Mutating a minibinder against methylated-DNA--protein-cysteine methyltransferase

An arginine projects from a helix of the target, where two aspartates and a tyrosine of the starting binder meet it. The target is methylated-DNA--protein-cysteine methyltransferase, a DNA repair protein from Pseudomonadota, possibly shown here as a single domain. All structures and binding effects below are computed rather than measured.

Target sequence: MNAGYLLSSTLGDIVLRAEDDALTGVFFTGQKHYPERLLLVNDDTPVPRIIDRAREQLQAFFNGELQVFDLPLRTRGTPFQEQVWQALARIPYGEVLSYGAMARKMGLSPGHSRAVGTANGRNPISIIVPCHRVVGASGDLTGYAGGVDRKRALLALECAQGFKLG

Starting binder, 88 residues: MEDPFQLLYELLEDNEELDKIMDEFYDQLFDFFEERPPDYKNDKEARRKAIRERFESFLKRKKYSVSDEEMDILVKALVEFVILVLFQ

This is the structural model for those sequences.
Amino acid sequence: MNAGYLLSSTLGDIVLRAEDDALTGVFFTGQKHYPERLLLVNDDTPVPRIIDRAREQLQAFFNGELQVFDLPLRTRGTPFQEQVWQALARIPYGEVLSYGAMARKMGLSPGHSRAVGTANGRNPISIIVPCHRVVGASGDLTGYAGGVDRKRALLALECAQGFKLG
Amino acid sequence: MEDPFQLLYELLEDNEELDKIMDEFYDQLFDFFEERPPDYKNDKEARRKAIRERFESFLKRKKYSVSDEEMDILVKALVEFVILVLFQ
Repeated sequence: MNAGYLLSSTLGDIVLRAEDDALTGVFFTGQKHYPERLLLVNDDTPVPRIIDRAREQLQAFFNGELQVFDLPLRTRGTPFQEQVWQALARIPYGEVLSYGAMARKMGLSPGHSRAVGTANGRNPISIIVPCHRVVGASGDLTGYAGGVDRKRALLALECAQGFKLG
Repeated sequence: MEDPFQLLYELLEDNEELDKIMDEFYDQLFDFFEERPPDYKNDKEARRKAIRERFESFLKRKKYSVSDEEMDILVKALVEFVILVLFQ
């Protein structure tokens, strides 16, 4: 059982997870791959400082007032998943990459694009690890655990532009 | 030995129908092994057998067939995908 901490947003309810003073999860309620044992705490539960910090920064992000998060993160994936998530974290605010360009930046062949996409979709820390910034080669917005509408809204909030297709 | 992902990429480049079939199968294959990693992590033969059997059943349900050479390429890439993403 893991404690979940609610944050309301313009994109729907978000549930935060933390362990040992580091953020381990950011999930949209009802998203694909939502953790089975993540349960909302009641209102009387003390809130860890990392959760208060994450709420504050996410609220500032949704208000357009924050572009770079400063939070300790902890993920537990395979070495490949961790490599993909670390590469995601380097995509600047307002920029996008294709799955193939991502593979290329990681030193992998274009044939790895499906594996990159699969790891991208299993990102446990939505928004803060910016998996919404990776798109299909033609600009298609498939493959987001939170749904295409949320991905589009996040990119619009960031005013994503100024990249070359190709 | 050639990169199995590159061989898959080349095989699918001119075959849109198989490409869509593979996209659909990758998701269910990943879910299957993610739910059962202790059973298949160290048993390479059981892992390869499960992948091949599930893929063959999936192709039958899609009423799609491939040559023996294509099957070898596809199964190798599916095995390497599971290893890379789940069992590395």

That arginine is target R114. Binder helix 2 faces it and target R122, helix 1 lies against target G111 and H112, and helix 4 covers target F80, A115 and T118. Every mutation is made in the binder, starting from the running best.

1. Problem: What does D3Y/Y9K/D27E do to the starting design? Solution: It is predicted to weaken binding greatly. Binder D3 originally hydrogen-bonds to target S109, Y9 rests on target P110 and G111, and D27 has no stable partner. The candidate cannot be placed reliably, so its contacts are unknown, and the start remains the running best.

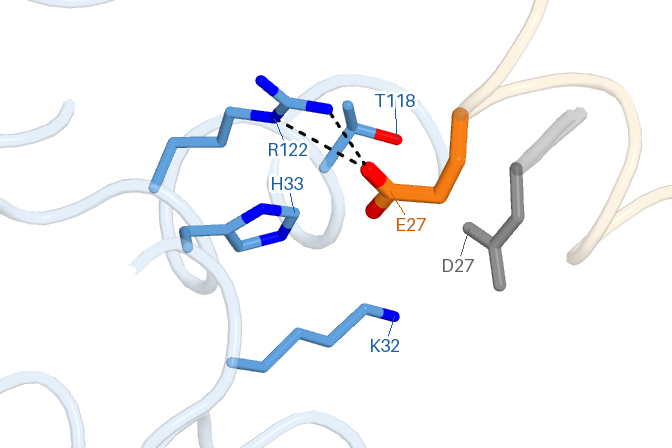
D27E is shown with target K32, H33, T118 and R122, the old side chain in gray, the new in orange and target residues in blue. Only one of the repeated predictions is pictured each time, with dashes for its possible hydrogen bonds; only those that persist from model to model count as bonds in the text.

2. Problem: How does D3N/Y9R/V85G fare? Solution: It comes out far behind in the prediction, without a dependable bound structure. Besides altering positions 3 and 9, it removes the helix 4 side chain that covers target F80, A115 and T118. Glycine may leave a gap and loosen the helix, though its effect is not isolated.

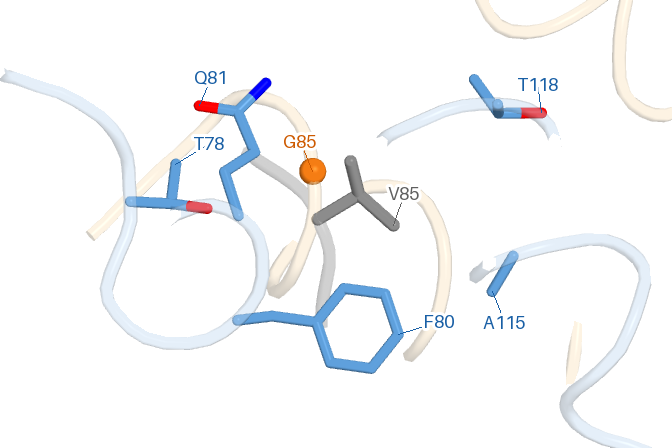
V85G appears with target T78, F80, A115 and T118.

3. Problem: What follows from Y9E/L84V? Solution: The modelled interaction gets stronger. In helix 1, E9 exchanges tyrosine's contacts for packing and a salt bridge with target R114, while the smaller V84 still meets target F80. Binder D27 replaces E34 in a salt bridge to target R122, and binder F30 trades target T118 for Q81. The added charge pairing at R114 plausibly helps, and both mutations are carried forward.

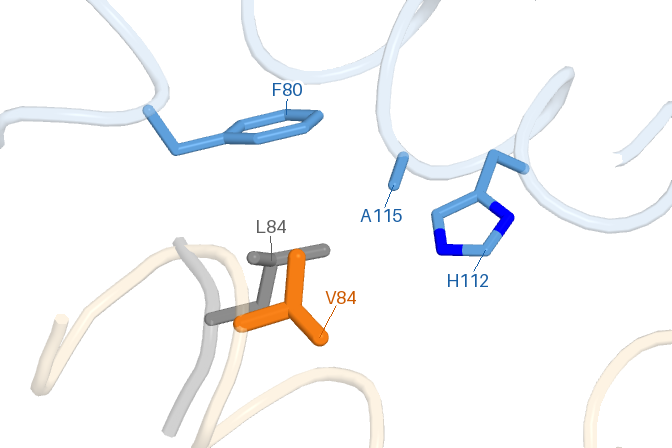
L84V is drawn beside target F80, H112 and A115.

4. Problem: Where does D3S/F5Y/F30R land? Solution: This candidate is expected to be a much weaker binder, and its placement is uncertain. In the running best, F5 lies on target G111 and H112, and F30 on target Q81 and R122. An arginine facing R122 might be repelled, but the new hydroxyl at position 5 or the shorter residue at 3 could also matter.

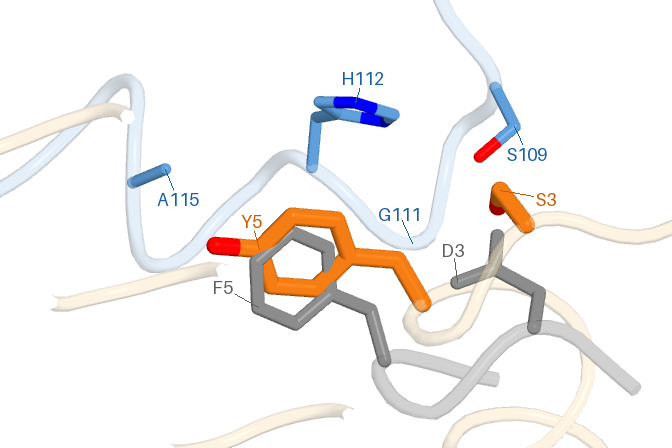
F5Y and D3S appear with target S109, G111, H112 and A115.

5. Problem: Which way does Q6M/D31T move the prediction? Solution: The candidate comes out behind and is dropped. In helix 1, M6 settles against target G111, which glutamine only grazes. In helix 2, T31 hydrogen-bonds to target R122 in place of aspartate's salt bridge. Either change could be responsible.

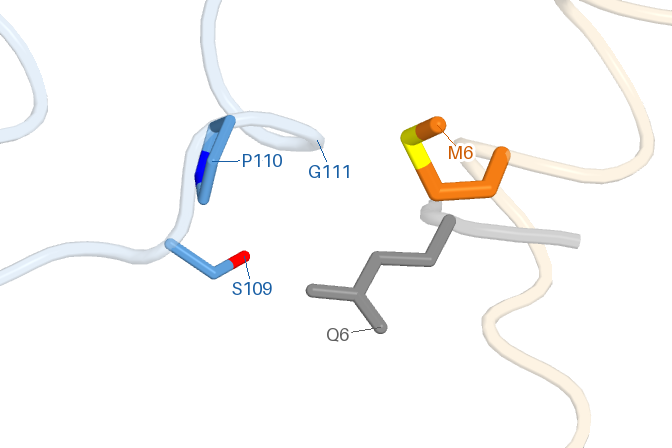
Q6M is shown near target S109, P110 and G111.

6. Problem: What is the effect of D19N/F30V? Solution: Predicted binding is essentially unchanged, so the running best stands. The salt bridge from position 19 to target R114 becomes a hydrogen bond, and V30 keeps target R122 but loses Q81. Binder E34 regains its salt bridge to R122, perhaps offsetting those losses.

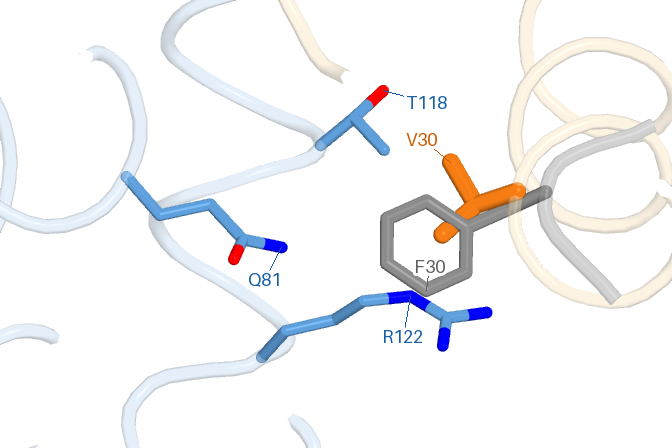
F30V is drawn with target Q81, T118 and R122.

7. Problem: What about the loop mutations D3E/Q88K? Solution: The modelled interaction gets weaker. The longer E3 loses the hydrogen bond to target S109, while position 88 only brushes target P79 before and after. These small contact changes leave the cause unclear.

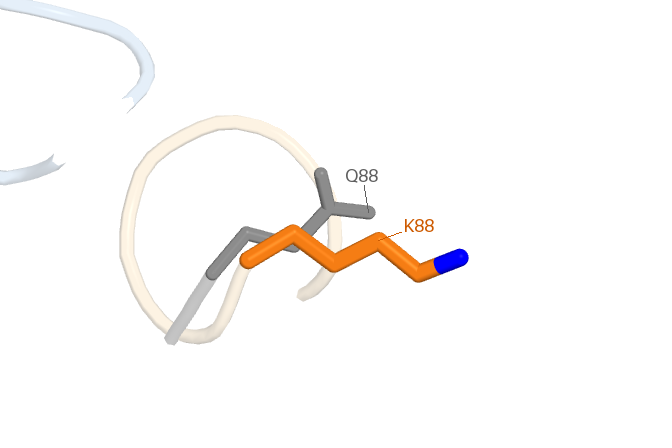
Q88K is shown with no target residue close enough to draw.

8. Problem: How does D3S/Y26M compare? Solution: It comes out about level in the prediction and is not kept. M26 lies against target R114 as tyrosine does, suggesting that a ring is unnecessary there. S3 loses the bond to target S109, so that contact may be dispensable too.

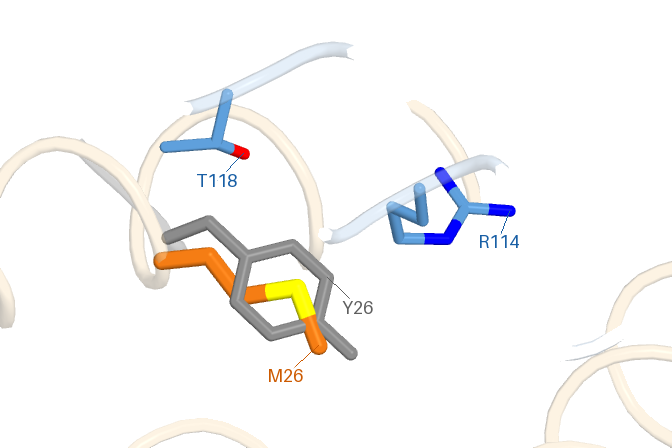
Y26M appears beside target R114 and T118.

9. Problem: What happens with Y26S/D31T in helix 2? Solution: The pair is predicted to strengthen binding and joins the running best. S26 only skims target R114, and T31 again swaps a salt bridge for a hydrogen bond to target R122. Binder F30 shifts from target Q81 to T118, and binder V84 gains target H112. Since D31T also occurs in candidate 5, removing the bulky tyrosine may be what lets the helices settle, but neither mutation is tested alone.

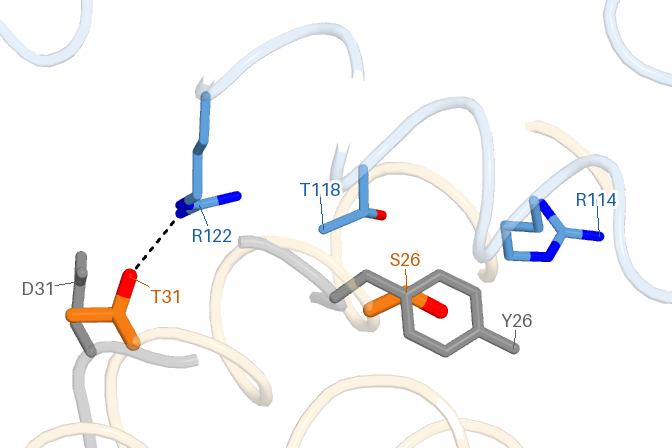
Y26S and D31T are drawn with target R114, T118 and R122.

10. Problem: What does D19N/V85S bring? Solution: A weaker binder is expected. N19 again trades its salt bridge for a hydrogen bond to target R114, against which binder S26 now rests. S85 keeps the backbone hydrogen bond to target T78 but loses valine's packing against target F80 and A115. With D19N tolerated in candidate 6, the lost nonpolar contact is the likelier cause.

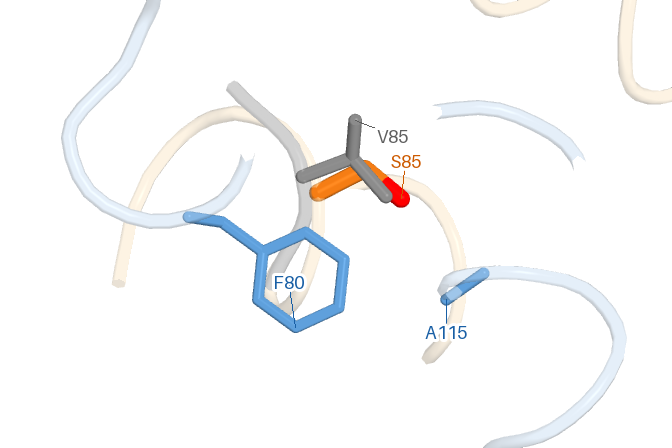
V85S is shown with target F80 and A115.

11. Problem: How does the interface respond to F5L/E53A? Solution: The modelled interaction gets much weaker. L5 retains phenylalanine's contacts with target G111 and H112, and position 53 in helix 3 has no lasting target contact either way, so contacts do not explain the result. A flat ring may fit better over glycine, or E53 may support the binder's fold.

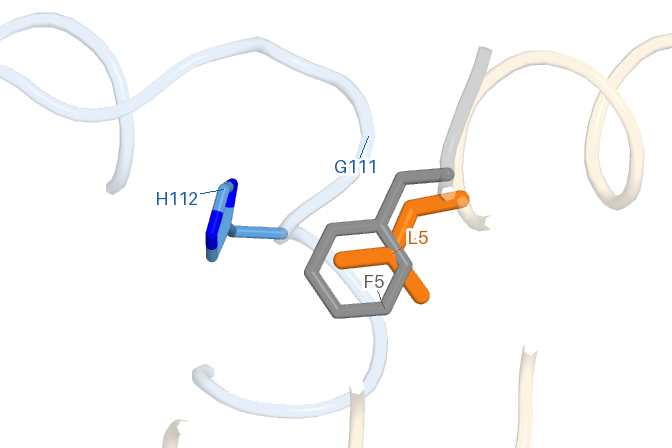
F5L appears against target G111 and H112.

12. Problem: What comes of D19N/F30V/E34M? Solution: It comes out ahead in the prediction, and all three mutations are kept. N19 hydrogen-bonds to target R114, V30 preserves packing against target T118 and R122, and M34 lightly touches R122, where glutamate has no steady contact. Binder S26 gains packing against target R114, and binder D27 a backbone hydrogen bond to target R122. The difference from candidate 6 could reflect M34, the intervening Y26S/D31T, or both.

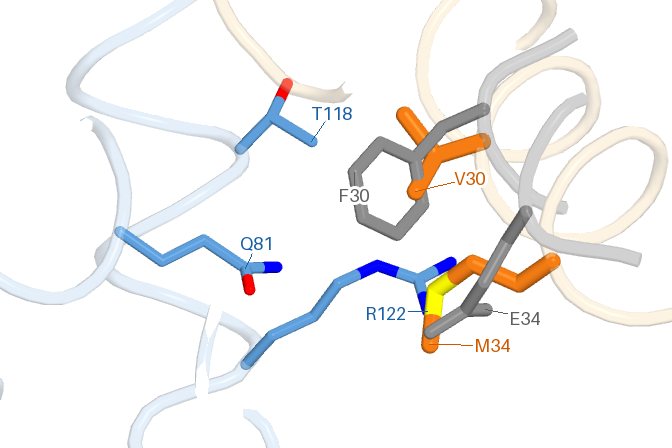
F30V and E34M are shown with target Q81, T118 and R122.

13. Problem: Where does P37Y/K63G/F81L stand? Solution: It is expected to be a stronger binder and becomes the running best. Positions 37, in helix 2, and 63, in a loop, have no stable target partner before or after. In helix 4, L81 keeps target R114 and A115 but gives up T118. The contacts offer no clear reason for the gain, which might arise within the binder's own structure.

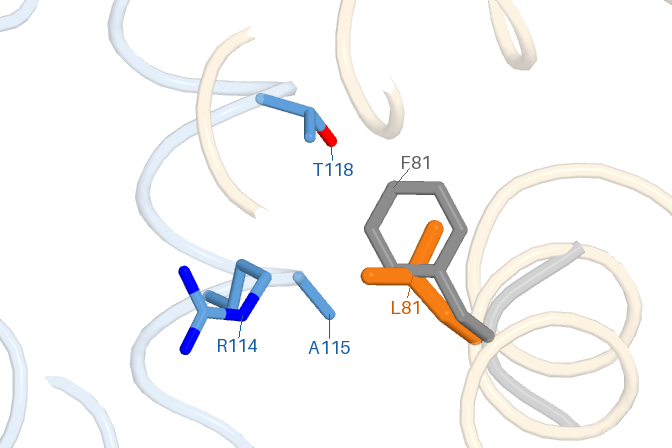
F81L is drawn beside target R114, A115 and T118.

14. Problem: What results from F5K/V84N/V85T? Solution: It is predicted to weaken binding sharply, and no trustworthy complex emerges. Three nonpolar side chains that together cover target F80, G111, H112 and A115 become charged or polar. Burying such groups without partners is probably costly.

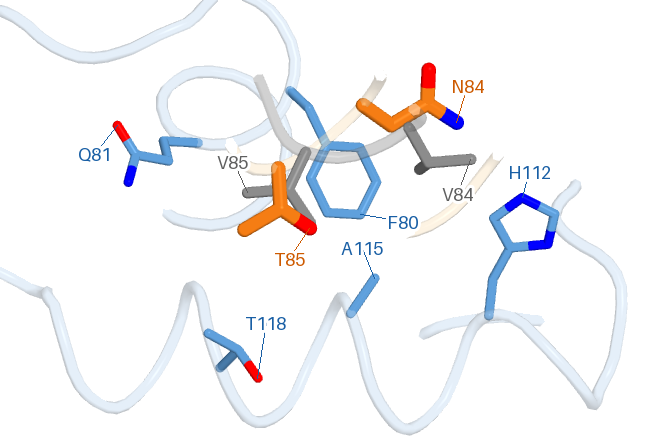
V85T and V84N appear with target F80, H112, A115 and T118.

15. Problem: How does F5Q/S26L/L81R turn out? Solution: The prediction puts it far behind, with no reliable binding arrangement. It removes the ring over target G111 and H112, enlarges a side chain touching target R114, and puts a positive charge where leucine meets target R114 and A115. Lost packing and charge repulsion are both plausible.

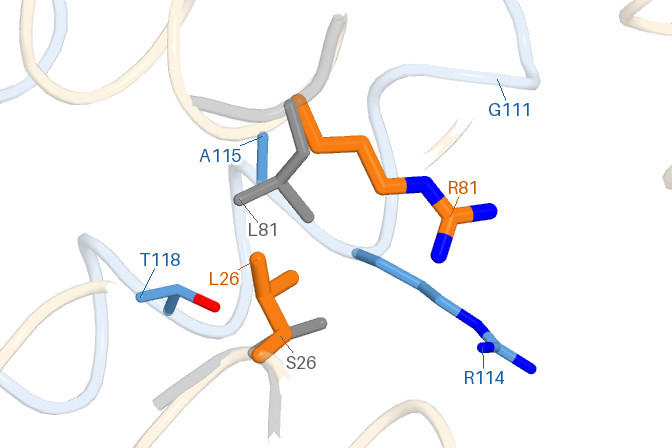
L81R and S26L are shown with target G111, R114, A115 and T118.

The overall best is candidate 13, which carries Y9E/D19N/Y26S/F30V/D31T/E34M/P37Y/K63G/F81L/L84V. It is expected to be a much stronger binder than the start, and its interface is modelled with confidence.

Final sequence: MEDPFQLLEELLEDNEELNKIMDEFSDQLVTFFMERYPDYKNDKEARRKAIRERFESFLKRKGYSVSDEEMDILVKALVELVIVVLFQ

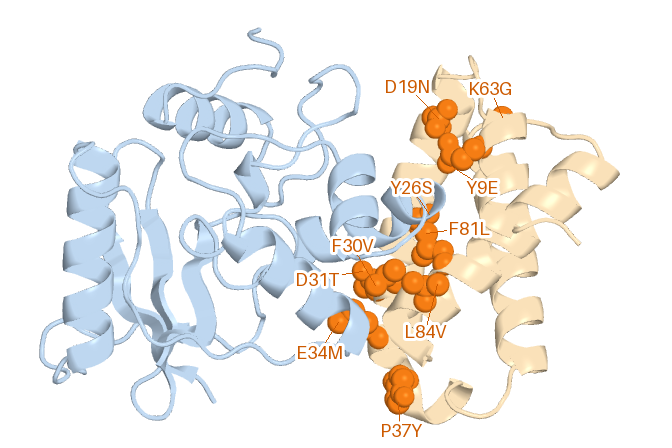
The final complex shows the target in pale blue and the binder in pale orange, with side chains that differ from the start as orange spheres.

What, then, does this target want? The predictions favor nonpolar packing from helices 1 and 4: binder F5 over target G111 and H112, L81 against target R114 and A115, and small hydrophobic valines at 84 and 85 against target F80. The backbone of V85 also hydrogen-bonds to target T78.

Around the arginines, they favor polar partners combined with packing that needs no aromatic ring. Target R114 takes a salt bridge from binder D23, a hydrogen bond from N19, and packing from M22 and S26. Target R122 takes a hydrogen bond from binder T31 and packing from V30 and M34. Nearby, the acidic binder D27 pairs with target K32 and H33.

The predictions argue against replacing binder F5, putting glycine or polar residues at 85, and adding positive charge at 9, 30 or 81 near the target's arginines. Each of these cautions is inferred from candidates carrying several mutations.